# Nanobody variants against a PemK/MazF family toxin

The target was a PemK/MazF family toxin from a type II toxin-antitoxin system.

Target sequence: MTASEAAPAPWEIWHARFNFDDRGYKFRPVLVLACSQDGLLAAMITSASNKLSLPLDTPLEDWRAAGLTKASLVRVGRIALLPPTYLDTAGRIGRLSPHDAHRVSQTLAALPR

Starting nanobody, numbered sequentially along the chain: QVQLVETGGGLVQPGGSLRLSCTASGFTFSDSWMYWVRQAPGKGLEWLSGISGDGSTTSYARSVKGRFTISRDNAKNTLYLQMNSLQPDDTAVYFCVKASKDYGETYFLEYWGQGTQVTVSS

The predicted pose of the binder on its target:
């Protein structure tokens, strides 16, 4: 079939399903880094007011333009491998501005150091 | 503390082969899923392959299936990636990654090695 406009692309923000040990689940915002039939690599997005700060956290300057409802950061140190089917099919939130995508890309280049 | 050290990268001609190794320490290696992930110049991350702690389950991205083979030697705490039929598009930094199960059933790519450069060029 054609690649649909619903297919996740890098730099997009989606809700993604996360399962819990108690058989519950939640949808959480994630930044798509790569998505294919083989899997979804996604970085966690959390509130910028989170008091725990990690070295690879990248605050989003243009978070409202990206479709988020509060000041947020991308936690590059928390990259998940998820089934592609865990993306909420109604749940594309938006995409990073080019500015924020560049900033996240710089943090990605600092991985494993 | 967790340490992952990749070796075996280098320059190879198209069609050639390389074997990457990753020596692990600081955790119970045989209990952990391990992954190979690469990043080509100017490109995003690409998950390539994974292997279960006991080695009984392996998986591969379509782009490498049939050309790459993941394996592990739990007695030596070493993860391997045999790469055959290499093409210029395989040029990248290759990372050994330890998965951690932090919450629920989700695996996170929490610990990464320094990476080893593979360059496929004539």
């Amino acid at each position: 079939m054609t690649a649909s406009e619903a297919a996740p692309a890098p730099w997009e923000i989606w809700h993604a399903r996360f399962n819990f040990d108690d058989r519950g689940y939640k949808f959480r915002p994630v930044l798509v880094l790569a998505c294919s039939q083989d899997g979804l690599l996604a970085a966690m997005i959390t509130s910028a007011s989170n008091k725990l700060s990690l070295p690879l956290d990248t605050p989003l300057e243009d978070w409202r333009a990206a479709g988020l409802t509060k000041a947020s950061l991308v936690r590059v140190g928390r990259i998940a491998l998820l089934p592609p089917t865990y993306l909420d099919t109604a749940g594309r939130i938006g995409r990073l501005s080019p500015h924020d995508a560049h900033r996240v890309s710089q943090t990605l280049a600092a991985l494993p150091r | 503390q967790v340490q992952l050290v990749e070796t075996g990268g280098g320059l190879v001609q198209p069609g050639g082969s390389l074997r990457l190794s990753c020596t692990a320490s600081g955790f119970t290696f045989s209990d952990s899923w391990m992954y190979w992930v690469r990043q080509a110049p100017g490109k995003g991350l690409e998950w390539l392959s994974g292997i279960s702690g006991d080695g009984s389950t392996t998986s591969y991205a379509r782009s490498v299936k049939g050309r790459f083979t993941i394996s592990r030697d739990n007695a030596k705490n070493t993860l391997y990636l045999q790469m055959n039929s290499l093409q210029p598009d395989d040029t990248a930094v290759y990372f050994c990654v330890k998965a951690s199960k932090d919450y629920g059933e989700t695996y996170f790519l929490e610990y990464w090695g320094q990476g080893t450069q593979v360059t496929v060029s004539s």

All structures and binding effects described here were computed, and none was measured.

## 1. T106M/Y107L

The T106M/Y107L variant was predicted to engage the target far less strongly than its parent, the starting design. In the parent's CDR3 loop, T106 rested against target F18, and Y107 formed a backbone hydrogen bond with target L81. Such a bond needs no particular side chain, but it does need a correctly positioned loop. The variant could not be placed reliably, leaving the cause unclear.

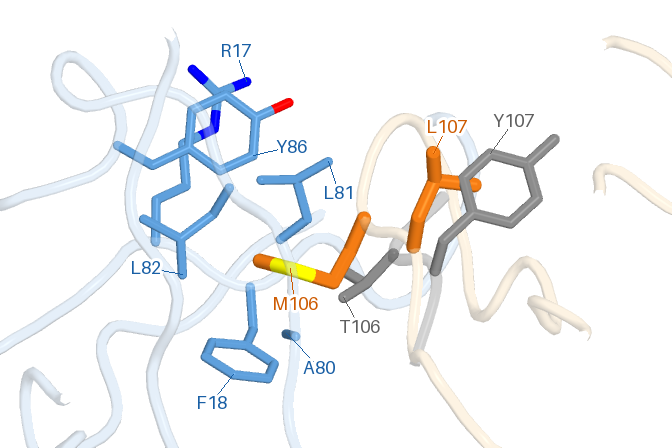
T106M/Y107L near target F18 and L81, with old side chains gray, new ones orange and target residues blue. Only one of the repeated predictions is pictured each time, with dashes for its possible hydrogen bonds; some don't hold up in repeat predictions, and the text doesn't count them.

## 2. Y103W/Y107V/L109R

Following Y103W/Y107V/L109R, predicted binding was far weaker than the parent's. Binder Y103 had touched target F20, while Y107 and L109 had paired with the backbone of a target strand at L81 and I79. No dependable pose emerged. A charged arginine may have suited that nonpolar strand poorly, though its effect was not isolated.

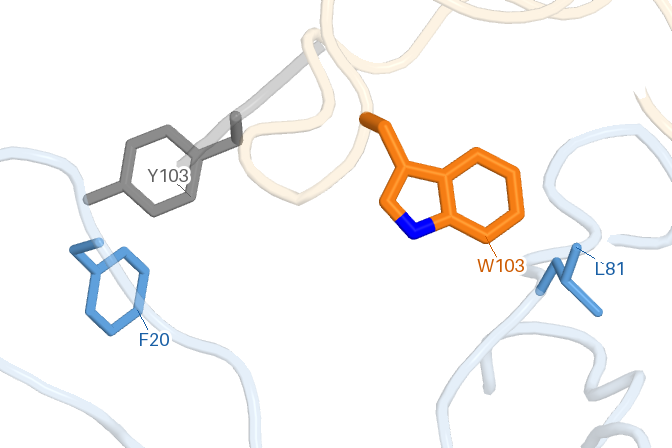
Y103W laid onto the parent's pose, near target F20 and L81.

## 3. Y35W/G104T

One would expect Y35W/G104T to bind far more weakly than the parent. Binder Y35, in CDR1, had leaned on target L81, and G104 had grazed target N19. Both changes added bulk, and threonine cannot readily adopt some backbone angles open to glycine. Crowding or loop strain was plausible, but the modelled complex was too uncertain to show either.

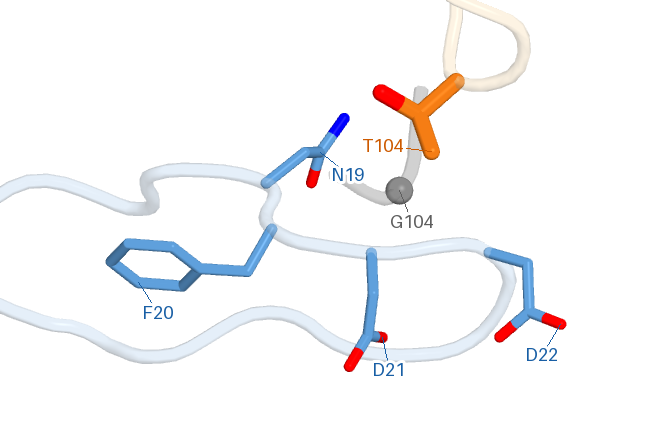
G104T beside target N19, F20, D21 and D22.

## 4. Y103E/T106M/F108E

The Y103E/T106M/F108E variant engaged the target far less strongly than the parent in the predictions. The replaced residues had contacted target F20, F18, and R78 and A80, respectively. The new contacts could not be established, but exchanging aromatic rings for glutamates probably sacrificed nonpolar packing, even with the positive target R78 nearby.

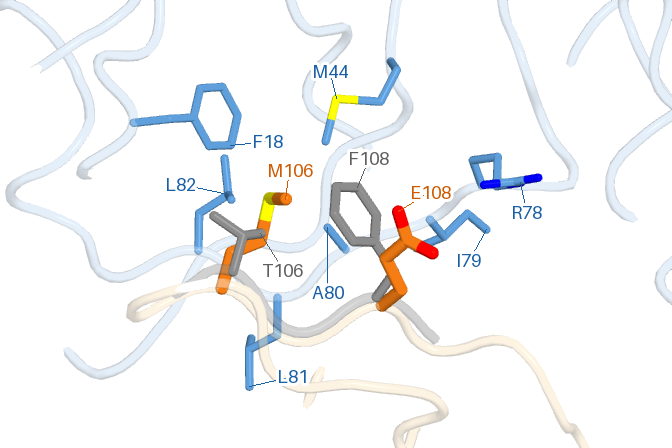
T106M/F108E near target F18, M44, R78 and A80.

## 5. Y103F/Y107R

Following Y103F/Y107R, the binder was predicted to bind more tightly, and it became the new parent. Binder R107 kept the backbone hydrogen bond to target L81, whereas F103 lost the contact with target F20 and found no lasting replacement. These contacts did not explain the gain, although they showed that strand pairing did not require tyrosine at 107.

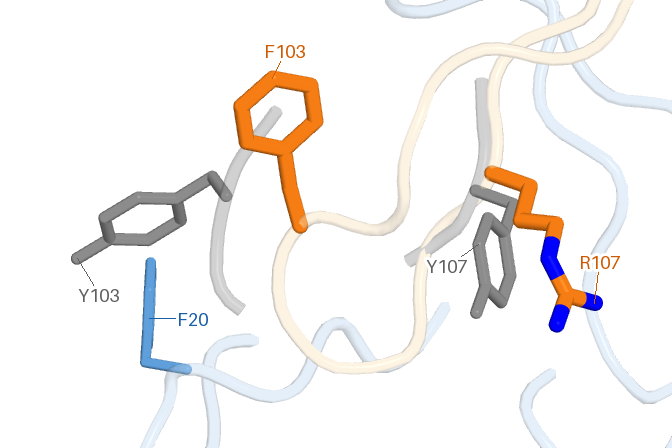
Y103F/Y107R with target F20.

## 6. E105Y/T106R

The E105Y/T106R variant was expected to bind more weakly than the parent. Binder E105 had only brushed target N19 and Y86. Y105 settled against target N19, and binder L109 gained contact with target A80, but R106 lost threonine's hold on target F18. A long, charged side chain may have fitted less well there than a compact one.

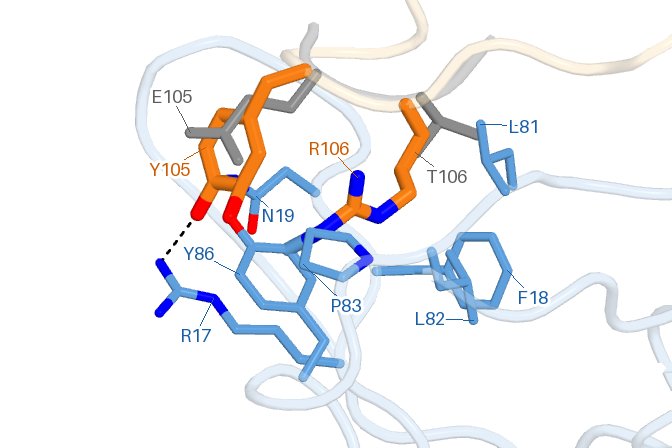
E105Y/T106R near target F18, N19 and Y86.

## 7. G104D/R107S

The G104D/R107S variant was computed to engage the target far less strongly than the parent. The backbones of binder G104 and R107 had formed hydrogen bonds to target D21 and L81, respectively. Aspartate at 104 could have repelled target D21 or restricted the loop, but there was no trustworthy pose to confirm this.

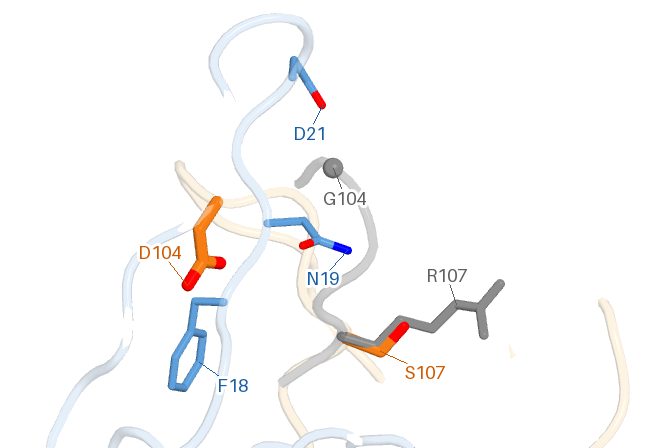
G104D/R107S laid onto the parent's pose, near target F18, N19 and D21.

## 8. Y35V/F103Y/F108Y

Following Y35V/F103Y/F108Y, predicted binding tightened, and all three changes were carried forward. Binder V35 gave up the contact with target L81, while the restored Y103 lay against target N19 and D21. Y108 retained target R78 and A80, traded M44 for F18, and hydrogen-bonded to the target N19 backbone, which a phenylalanine side chain cannot do.

Nearby, binder G104 gained a backbone hydrogen bond to target Y86, E105 met target P83, and T106 met target N19. CDR3 appeared better seated overall, though no single change could take the credit.

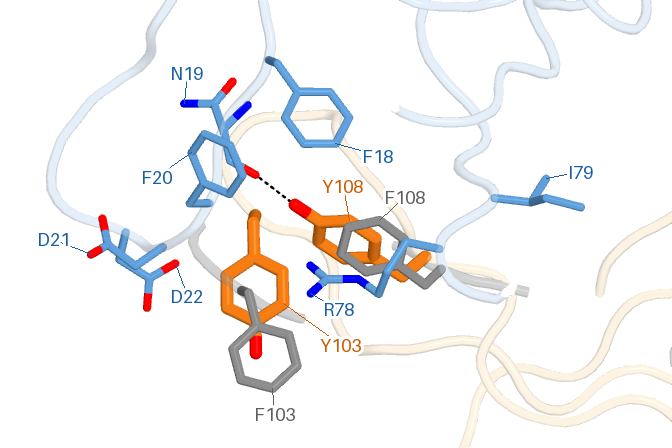
F103Y/F108Y near target F18, N19, D21 and R78.

## 9. Y103I/G104N/L109V

One would expect Y103I/G104N/L109V to bind more weakly than the parent. Binder I103 only skimmed target D21, where tyrosine had covered N19 and D21. N104 bonded to target N19 instead of Y86. The shorter V109 kept its pairing with target I79 but exchanged L41 for L81, and framework W47 lost target D38 and L81. These losses apparently outweighed the gains, which included a hydrogen bond from binder E105 to target Y86.

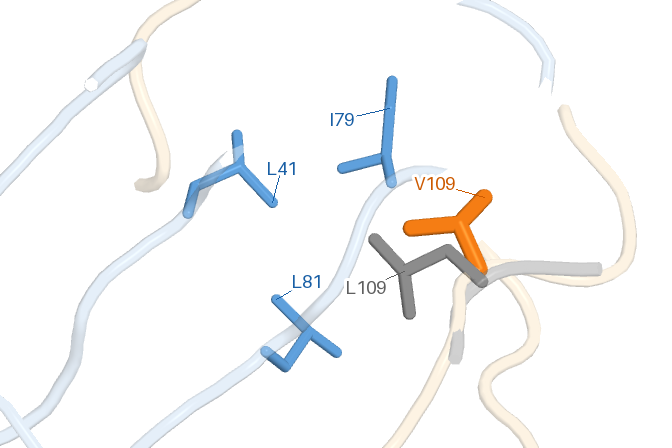
L109V among target L41, I79 and L81.

## 10. Y103F/T106I/Y108L

The Y103F/T106I/Y108L variant was predicted to engage the target less strongly than the parent. Each change removed a hydroxyl, and the hydrogen bonds from binder 106 and 108 to target N19 disappeared. F103 made no persistent contact, I106 left target F18 and L82 for Y86, and L108 touched target F20 and R78 but lost F18 and A80. Binder G104 also lost its bond to target Y86, suggesting a shifted loop.

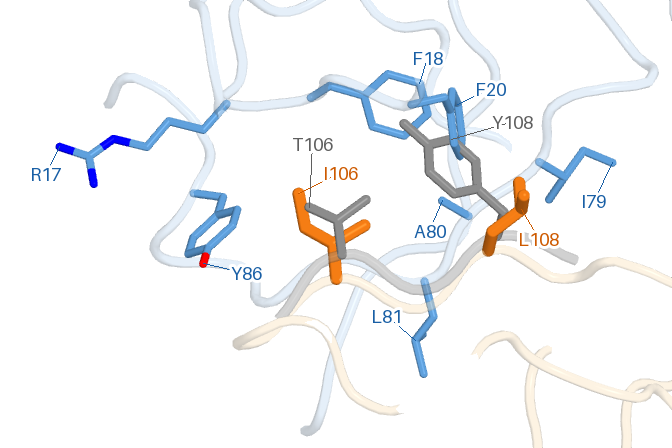
T106I/Y108L near target F18, F20, A80 and Y86.

## 11. Y103F/T106I/Y108F

Following Y103F/T106I/Y108F, modelled binding was weaker than the parent's. Binder F108 preserved the ring's contacts with target F18, R78 and A80, and I106 touched target F18, L82 and Y86. However, F103 disengaged, and the hydrogen bonds to target N19 and Y86 were lost. Keeping an aromatic ring at 108 was thus insufficient in this combination.

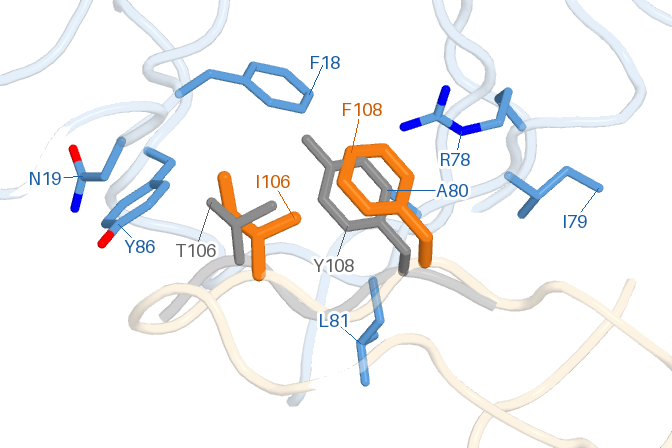
T106I/Y108F near target F18, N19, R78 and Y86.

## 12. T106V/Y108M

Compared with the parent, T106V/Y108M was expected to bind more weakly. Valine resembles threonine in shape but lacks its hydroxyl, and methionine offers no flat ring. Binder V106 touched target L82 and Y86, and M108 kept target R78 and A80, but both lost target F18 and N19. Those losses may have mattered, along with that of the bond from binder G104 to target Y86.

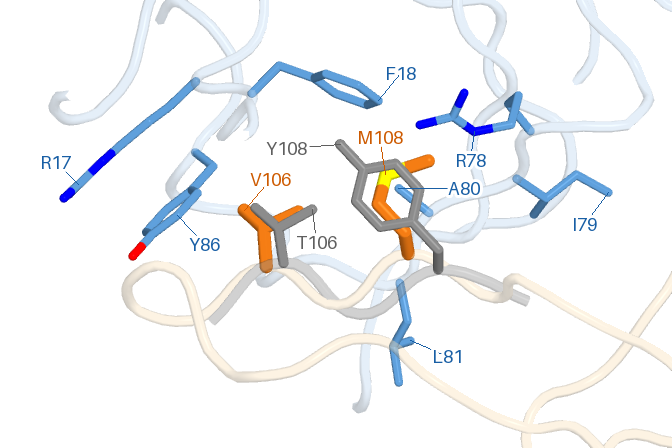
T106V/Y108M near target F18, R78, A80 and Y86.

## 13. T106H/Y108F/L109M

The T106H/Y108F/L109M variant was computed to engage the target less strongly than the parent. Binder H106 still bonded to the target N19 backbone but traded L82 for Y86. F108 gained target M44 while losing its hydrogen bond, and M109 added target L81. Meanwhile, binder Y103, G104 and E105 lost target D21, Y86 and P83, respectively. The larger histidine may have displaced these neighbours.

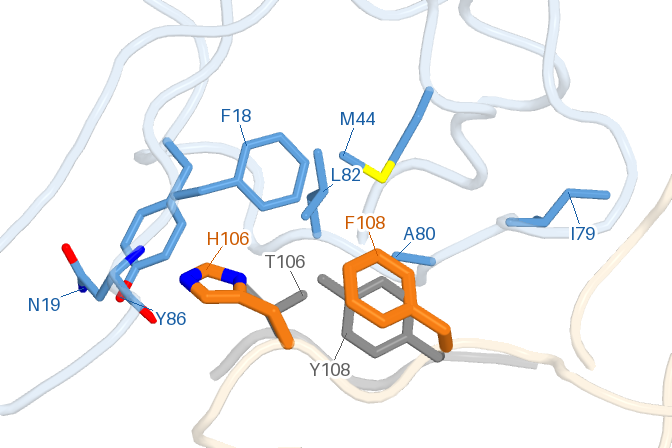
T106H/Y108F near target F18, N19, M44 and Y86.

## 14. G104S/Y108V

Following G104S/Y108V, the binder was predicted to bind less tightly than the parent. Binder S104 touched target N19 but lacked glycine's backbone bond to target Y86. V108 kept target F18 and R78 while losing A80 and the bond to N19, probably because valine was too short to span the same surface. Framework F95 also lost target P112.

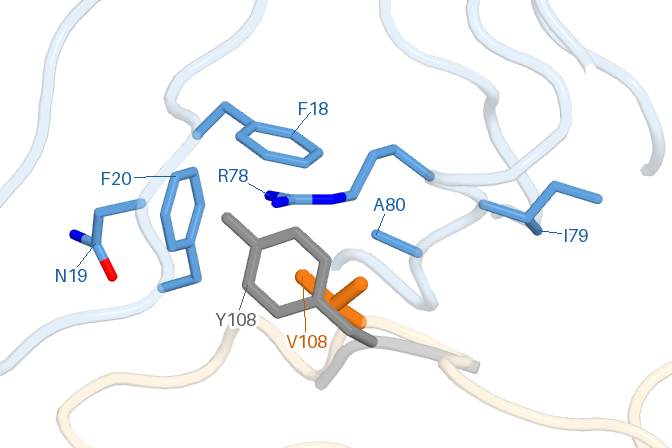
Y108V near target F18, N19, R78 and A80.

## 15. D102S/T106P/R107L

One would expect D102S/T106P/R107L to bind more weakly than the parent. Binder S102 lost a marginal contact with target D22, while L107 added packing against target L81. P106 retained only target L82, losing F18 and N19. Proline lacks a hydroxyl and constrains the backbone, which may have reshaped the loop, since binder G104 also lost its bond to target Y86.

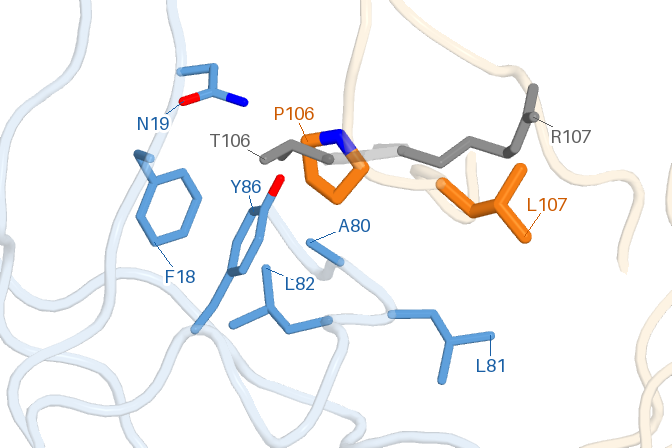
T106P/R107L near target F18, N19, L81 and L82.

## 16. D102I/R107F/Y108F

The D102I/R107F/Y108F variant was predicted to engage the target more strongly than the parent, and it took the parent's place. Binder F107 kept the backbone bond to target L81 and also packed against that leucine, a natural partner for a nonpolar ring. F108 covered target F18, M44, R78 and A80.

Binder I102 only grazed target N19 and F20, but removing aspartate may have eased repulsion near target D22, which binder Y103 now reached. The gain came although binder 106 and 108 lost their hydrogen bonds to target N19, so those bonds were not essential.

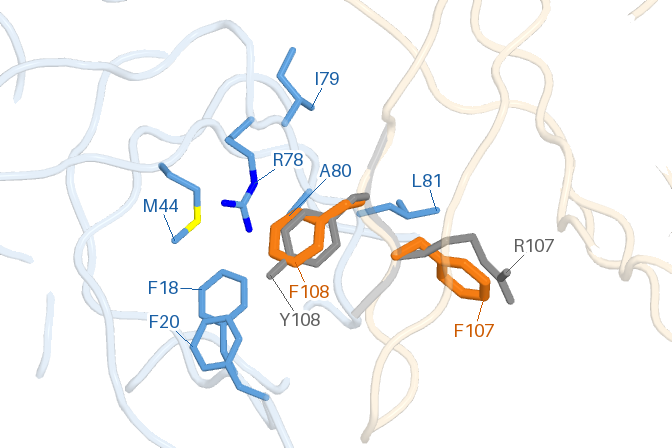
R107F/Y108F near target F18, M44, R78 and L81.

## 17. Y103F/T106I/F107R

Following Y103F/T106I/F107R, predicted binding was far weaker than the parent's. Binder F103 kept target D21 but lost N19 and D22, and R107 held target L81 by its backbone alone. I106 added target N19 and Y86, yet binder F108 lost target M44 and R78, suggesting a disturbed fit. F103 and R107 had been favored together in variant 5, so their value probably depended on the surrounding residues and on what they replaced.

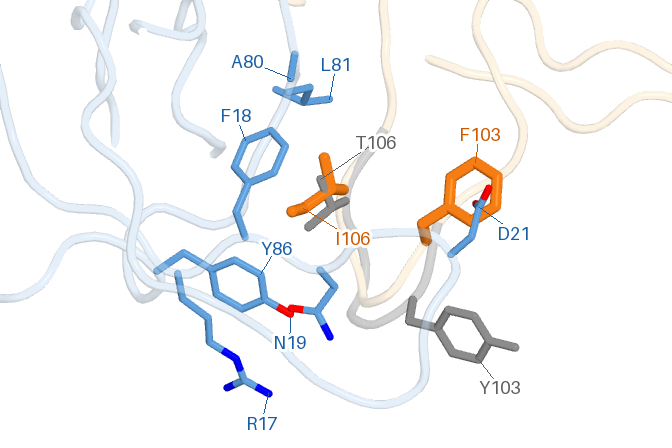
Y103F/T106I near target F18, N19, D21 and Y86.

## The best design and what the predictions favored

Variant 16 was the best overall, with far stronger predicted binding than the starting design. Its net changes were Y35V/D102I/Y107F.

Final sequence: QVQLVETGGGLVQPGGSLRLSCTASGFTFSDSWMVWVRQAPGKGLEWLSGISGDGSTTSYARSVKGRFTISRDNAKNTLYLQMNSLQPDDTAVYFCVKASKIYGETFFLEYWGQGTQVTVSS

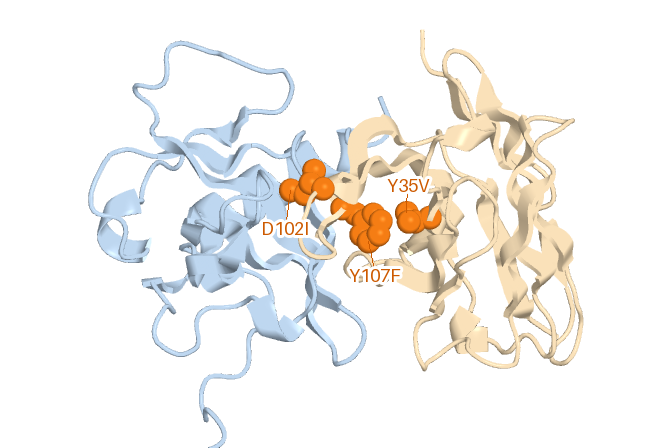
The final complex, with the target pale blue, the binder pale orange and the Y35V/D102I/Y107F side chains as orange spheres.

The predictions favored a CDR3 that paired its backbone with target I79 and L81 and covered the surrounding surface with nonpolar side chains. That meant phenylalanine at binder 107, an aromatic ring at 108 against target F18, R78 and A80, and leucine at 109. They also favored tyrosine at 103 beside the polar target N19, D21 and D22, glycine at 104 bonding to target Y86, and compact threonine at 106 against target F18 and L82. Framework W47, A61 and R62 supported the interface around target D38, where R62 formed a salt bridge, while F95 and W112 met target P112 and L111.

Every variant that replaced binder G104, T106 or L109, or removed the ring at 108, fared worse, although each carried other changes too. On that evidence, the predictions favored keeping those features, and avoiding acidic residues at 103 and 104 or extra bulk at 106.